Mutating a nanobody against a tRNA methylthiotransferase domain

A phenylalanine on a helix, about a turn from an arginine and a glutamate, marks this site on the MTTase N-terminal domain of tRNA-2-methylthio-N(6)-dimethylallyladenosine synthase from Chlorobium chlorochromatii. Every structure and outcome here is computed, and none is measured.

Target: DAFYIHTFGCQMNQADSGIMTAILQNEGYVAASNEADAGIVLLNTCAVREHATERVGHLLQHLHGRKKRSKGRLLVGVTGCIPQYEREVLFKNYPVVDFLAGPDTYRSLPLLIKQVQQ

Starting nanobody: QVQLVESGGGVVQTGDSLMLSCTVSGHTSSIIFVGWFRQTPRKQREFVAAIKWKKGNTIYGNSVKGRFTVSRDNAKNMVYLRMNSLKPEDTAVYFCAVQTRFYGLMEDPDAYLYWGQGTQVTVSS

The predicted pose of the binder on its target:
């Protein structure tokens, strides 16, 4: 399936997005050139406050509309260092989000996606 | 909110069987996974087994595969861990836990938001 990663924040997040891309490609996923062509969309953020920013919020609202039009075929993940106490708040505020993945989970991202889809 | 209560722990001998129970209450419709973990004083929590709440699919840790069986009873909101061929190495506090969202892998204790208080299992030589 095709994936797309929106990367927010610093050079460290850009590097992490590259790592996730390589891991997914090694498992047979295809990097889409456009977000609209991807069935799996990841939002990679630096910190909790950044994923609550206006830009992140606008993107999640856009993806909500996309998911609704596709009858739920779109899978949306948020990656990055999300403090444990803010994880439930994220899901509550943004129902479009299907899963979270912290840095320790990046190398297992294909397995996580499989667990979510099953 | 989800609440969990383990029961069934005790002292048994090598080779014995024991069944642990986990009573799940609260907003049970939101549950995705129920997992069993165990902890000894010297080690981090070890994944034992997990079951998908609705579909019943199971997964087992390598050290218990073939000996332990996880199951659930939908009518009673209970999850069970049947432990056969117990060894001294199985001595631990056993916890059940719940994921209500995909916070991470089903094997990862950090992905589980709600935990029981634990029940002690001691396996004598």
């Amino acid at each position: 399936d095709a994936f797309y990663i929106h990367t927010f924040g610093c050079q460290m997040n850009q590097a992490d997005s590259g790592i996730m891309t390589a891991i997914l490609q090694n498992e047979g996923y295809v990097a889409a050139s456009n977000e609209a062509d991807a069935g799996i969309v990841l939002l990679n953020t630096c910190a909790v406050r950044e994923h609550a920013t206006e830009r992140v919020g606008h993107l999640l609202q856009h993806l909500h509309g996309r998911k609704k039009r596709s009858k739920g075929r779109l899978l949306v993940g948020v990656t990055g260092c999300i403090p444990q106490y803010e994880r439930e708040v994220l899901f509550k505020n943004y129902p479009v989000v299907d899963f979270l993945a912290g840095p320790d989970t990046y190398r297992s991202l294909p397995l996580l996606i499989k667990q979510v889809q099953q | 909110q989800v609440q969990l209560v383990e029961s069934g722990g005790g002292v048994v001998q090598t080779g014995d069987s024991l069944m642990l129970s986990c009573t799940v209450s609260g907003h049970t419709s939101s549950i995705i996974f129920v997992g069993w973990f165990r902890q000894t004083p010297r080690k981090q929590r070890e994944f034992v087994a997990a079951i998908k709440w609705k579909k019943g699919n199971t997964i087992y840790g390598n050290s218990v595969k073939g000996r332990f069986t996880v199951s659930r009873d939908n009518a009673k909101n209970m999850v069970y861990l049947r432990m056969n061929s117990l060894k001294p190495e199985d001595t631990a506090v056993y916890f059940c836990a719940v994921q209500t969202r995909f916070y991470g892998l089903m094997e990862d204790p950090d992905a589980y938001l709600y935990w029981g208080q634990g029940t002690q299992v001691t396996v004598s030589s």

Numbering runs sequentially along each chain, without an antibody scheme. Each round mutates the template, the best nanobody so far, which initially binds in the model mainly through CDR3.

Round 1 makes A111S at a CDR3 position with no lasting target contact. The mutation confers improved predicted binding and enters the template. Serine makes no steady contact either, but the binder's R101 gains a salt bridge to target E88, so the effect may be indirect.

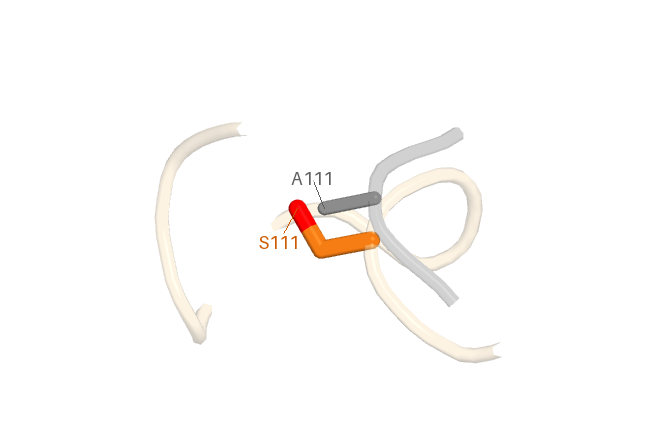
A111S, with no target residue close enough to draw; close-ups show old side chains in gray, new ones in orange and target residues in blue. The close-ups each come from a single predicted structure, whose polar contacts are dashed; a bond that most other predictions lack is treated as absent in the text.

Round 2 tries Y103F. This CDR3 tyrosine rests against target R87 and F91 and hydrogen-bonds to E88. Predicted engagement is reduced, and the template stands. Phenylalanine keeps the packing but lacks the hydroxyl, so the lost hydrogen bond is the likely cost.

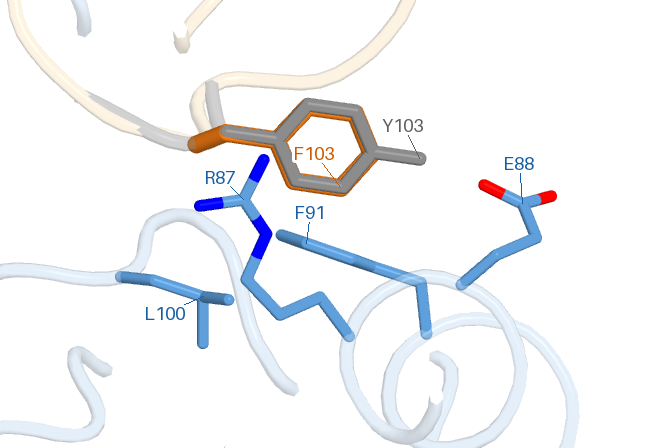
Y103F beside target R87, E88, F91 and L100.

Round 3, Y103A/G104L, changes that tyrosine and the next glycine, which grazes target L100 and L112. Predicted binding drops sharply. The variant cannot be placed reliably, so contacts offer no explanation. Losing the ring, crowding the glycine's space, or both could be responsible.

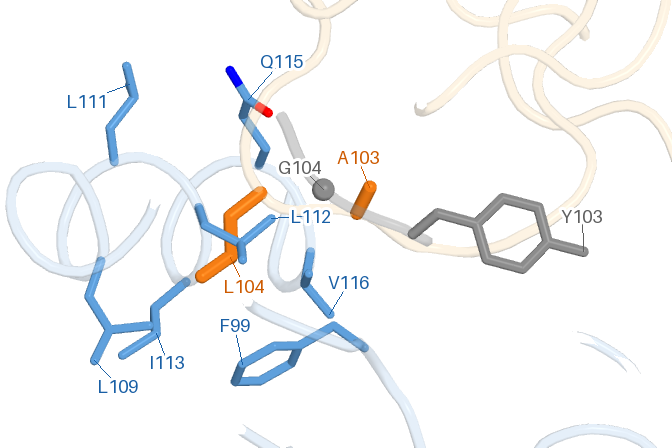
Y103A/G104L laid onto the template's pose, near target F99, L111, L112 and Q115.

Round 4 introduces D110R/L113R in CDR3, where neither template residue steadily touches the target. Modelled binding improves, and both mutations are kept. R110 forms a salt bridge with target D104, while R113 lies against target E88 and forms another. Positive charge plausibly suits these acidic residues, though the mutations' shares cannot be separated.

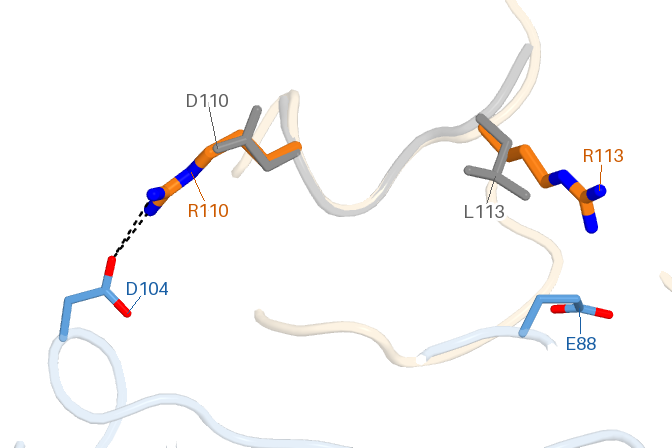
D110R/L113R with target E88 and D104.

Round 5 makes Q99G/E107Q in CDR3. Q99 has no stable contact, and E107 hydrogen-bonds to target Q115. The pair raises predicted affinity and joins the template. G99 remains out of contact and Q107 keeps the bond. The binder's K52, in CDR2, gains a hydrogen bond to the Q115 backbone, while R113 loses its packing on E88 but retains the salt bridge. Altered loop flexibility or the removal of a negative charge might explain the gain.

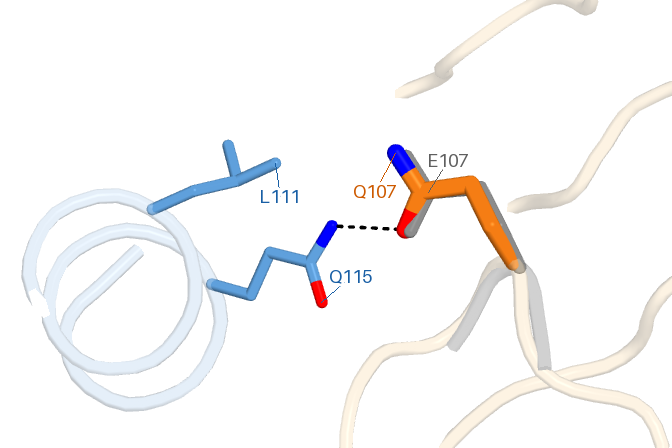
E107Q with target L111 and Q115.

Round 6 tests N57Y/R110Y. N57, in CDR2, leans on target Q118, and R110 pairs with target D104. This leaves predicted binding about unchanged, so neither is adopted. Y57 spreads across target K114, Q115 and Q118, and the binder's K52 bonds to the V116 backbone, but Y110 only brushes target Q84. Gains and losses may cancel, or neither position may matter much.

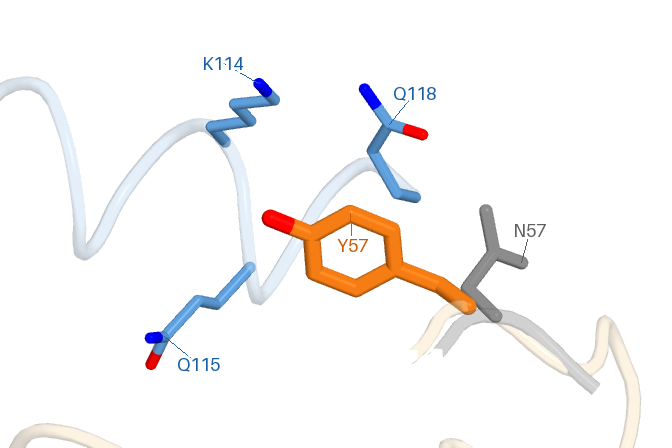
N57Y with target K114, Q115 and Q118.

Round 7, F102N/Y103K, replaces adjacent CDR3 aromatics. F102 nestles against target F99, Q115 and V116 and makes a backbone hydrogen bond with L100, while Y103 holds R87, E88 and F91. The pair confers greatly diminished predicted binding. N102 keeps the backbone bond and the F99 and V116 contacts, and bonds to Q115 and the D98 backbone, but K103 hardly reaches the target. The binder's G104 gains a bond to Q115 as Q107 loses its own. New polar bonds apparently cannot replace the rings.

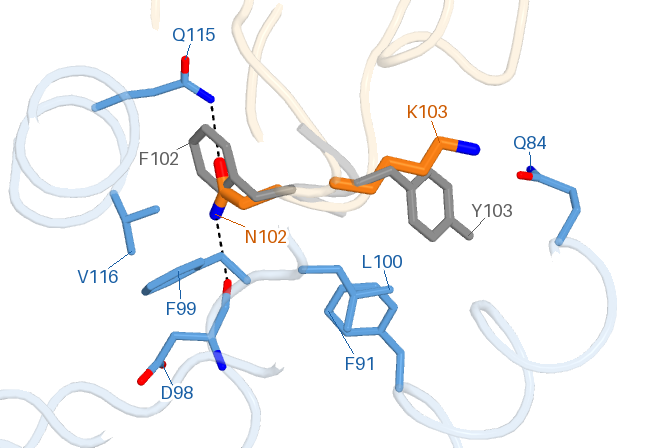
F102N/Y103K near target F91, D98, F99, L100, Q115 and V116.

Round 8 makes R101T. This CDR3 arginine pairs with target E88 and lies against F91. Computed engagement is greatly reduced. Threonine still touches F91 but cannot form the salt bridge. The binder's Y103 also loses E88 and F91, and new hydrogen bonds, from Y103 to target R87 and G104 to target L100, do not compensate. The arginine probably helps position the tyrosine.

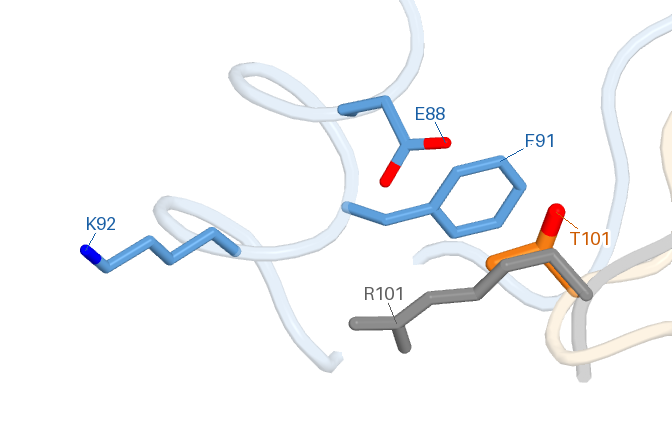
R101T with target E88, F91 and K92.

Round 9 revisits Y103F on the updated template, where the tyrosine still touches target R87 and F91 and bonds to E88. Predicted binding drops. F103 packs more widely, against R87, E88, F91 and L100, and the binder's F102 reaches target L112. Extra packing seems a poor trade for the hydroxyl.

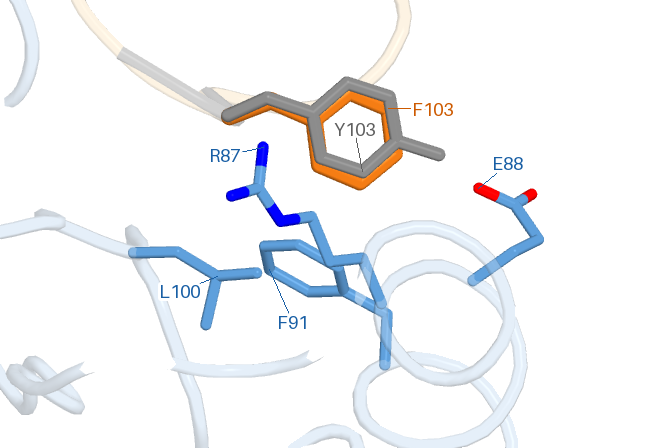
Y103F on the updated template, with target R87, E88, F91 and L100.

Round 10 tries F102M/Y103N, changing the rings that sit against target F99 and F91 respectively. Modelled binding is much reduced. No dependable pose emerges to show why, though a flexible methionine and a small amide may fit poorly where flat rings lay.

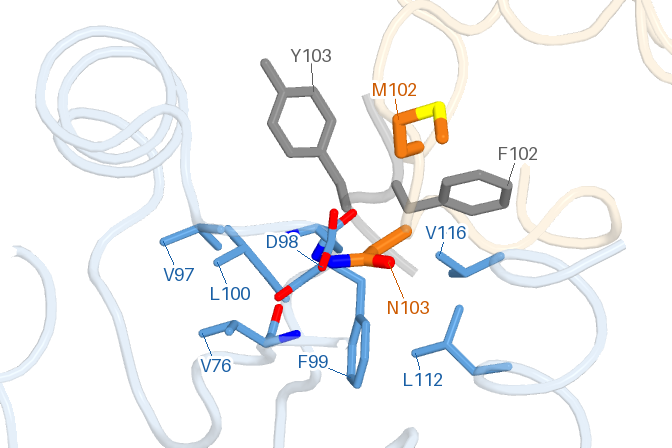
F102M/Y103N laid onto the template's pose, near target D98, F99, L100, L112 and V116.

Round 11 makes R101Y/F102Q, replacing the partners of target E88 and F91 and of target F99, Q115 and V116. This lowers predicted affinity. Y101 lies against R87, E88 and F91 without a salt bridge. Q102 touches F99, L112 and V116 and keeps the backbone bond to L100, which the binder's G104 now also bonds to. Y103 again loses E88 and F91, echoing R101T, although either mutation could contribute.

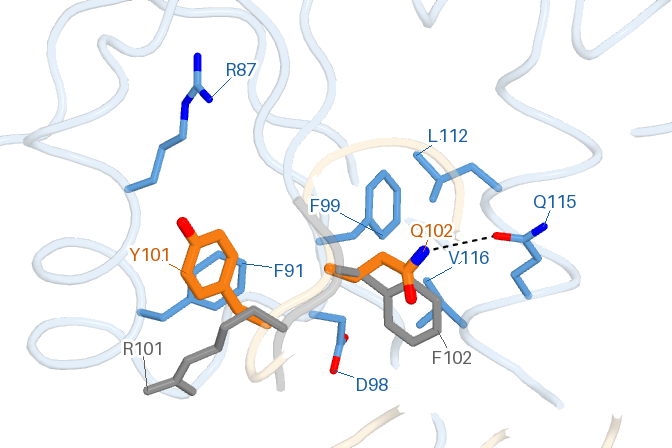
R101Y/F102Q with target R87, F91, F99, L112 and V116.

Round 12 tests I59V/L105Y. I59, in CDR2, skims target Q115, and L105, in CDR3, sits against helical target residues S108, L111 and L112. The pair greatly weakens predicted binding. V59 has no steady contact, Y105 keeps the leucine's partners, and the binder's F102 adds L112. These contacts do not explain the loss. Tyrosine may be too bulky here, but I59V cannot be excluded.

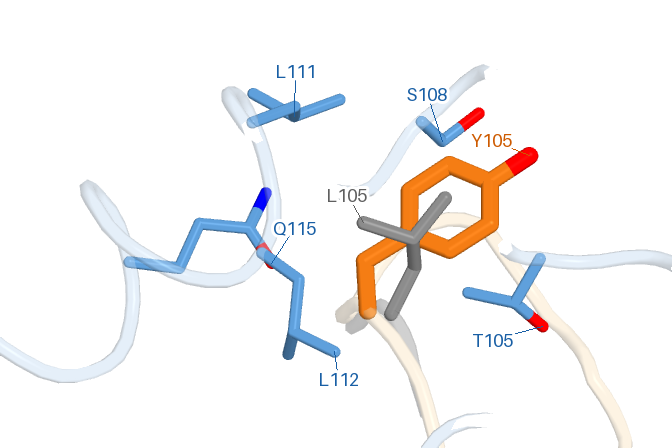
L105Y with target T105, S108, L111, L112 and Q115.

Round 13 makes R110H, changing the salt-bridge partner of target D104. It confers essentially no change in predicted binding, and the template keeps arginine. H110 loses the bridge and bonds through its backbone to target R87. Together with round 6, this suggests the D104 pairing is dispensable.

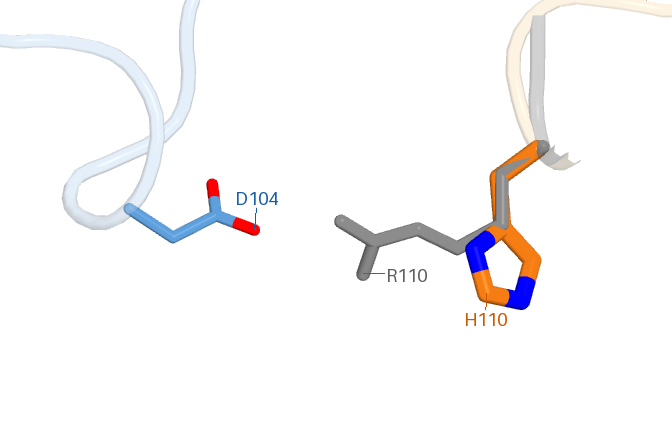
R110H with target D104.

Round 14, F102T/G104R, alters the ring against target F99, Q115 and V116 and the glycine near target L100 and L112. Predicted engagement is far lower. With no trustworthy pose, the cause is uncertain. Threonine offers less nonpolar surface, and arginine may not fit among those leucines.

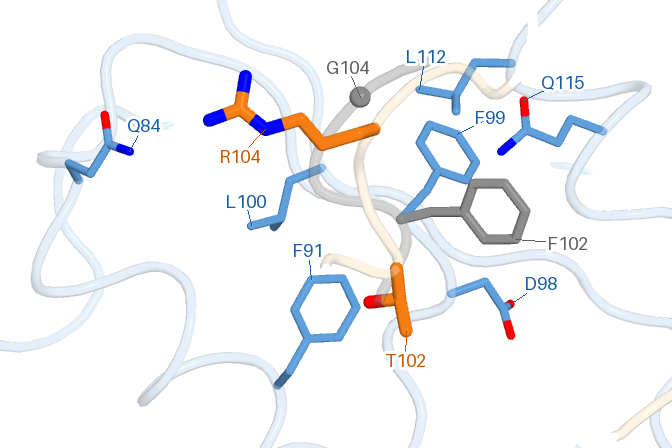
F102T/G104R laid onto the template's pose, near target F91, F99, L100, L112 and Q115.

Round 15 tries R101L at the arginine that contacts target E88 and F91. Predicted binding drops. Leucine packs against both, and the binder's K52 gains contacts with target V116 and Q118, but the salt bridge is gone and Y103 again loses E88 and F91. Longer replacements may preserve more packing than threonine, yet none tried supplies the charge.

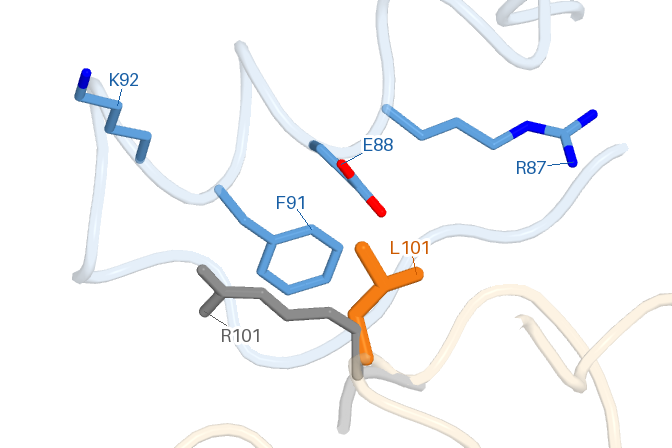
R101L with target R87, E88, F91 and K92.

The best design is the template from round 5, carrying Q99G/E107Q/D110R/A111S/L113R. It has a confidently modelled interface and is predicted to bind far better than the starting nanobody.

Final nanobody: QVQLVESGGGVVQTGDSLMLSCTVSGHTSSIIFVGWFRQTPRKQREFVAAIKWKKGNTIYGNSVKGRFTVSRDNAKNMVYLRMNSLKPEDTAVYFCAVGTRFYGLMQDPRSYRYWGQGTQVTVSS

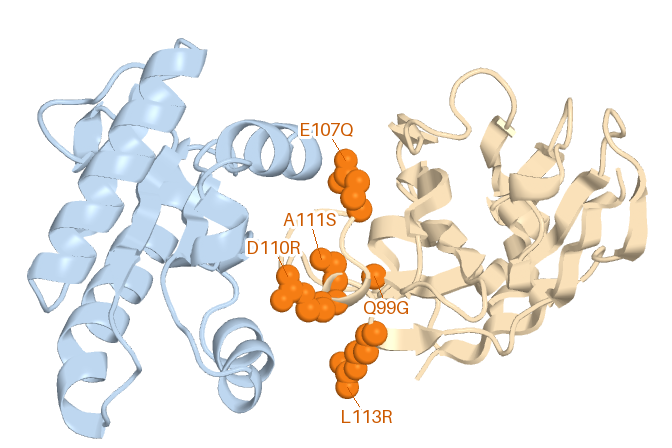
The final complex, with the target in pale blue, the binder in pale orange and side chains that differ from the start as orange spheres.

For this target, the predictions favor a CDR3 that meets E88 and F91 with an arginine at binder position 101 and a tyrosine, hydroxyl included, at 103. They also favor phenylalanine at 102 against target F99 and V116, glycine at 104, and leucine at 105 against target L111 and L112, although these were only changed alongside other residues. Around this core, the preferred design has R113 paired with target E88, and K52 and Q107 hydrogen-bonded to target Q115, while binder position 110 tolerates some variety. The changes to avoid are removing the charge at 101, stripping the rings from 102 and 103, and probably adding bulk at 104 or 105.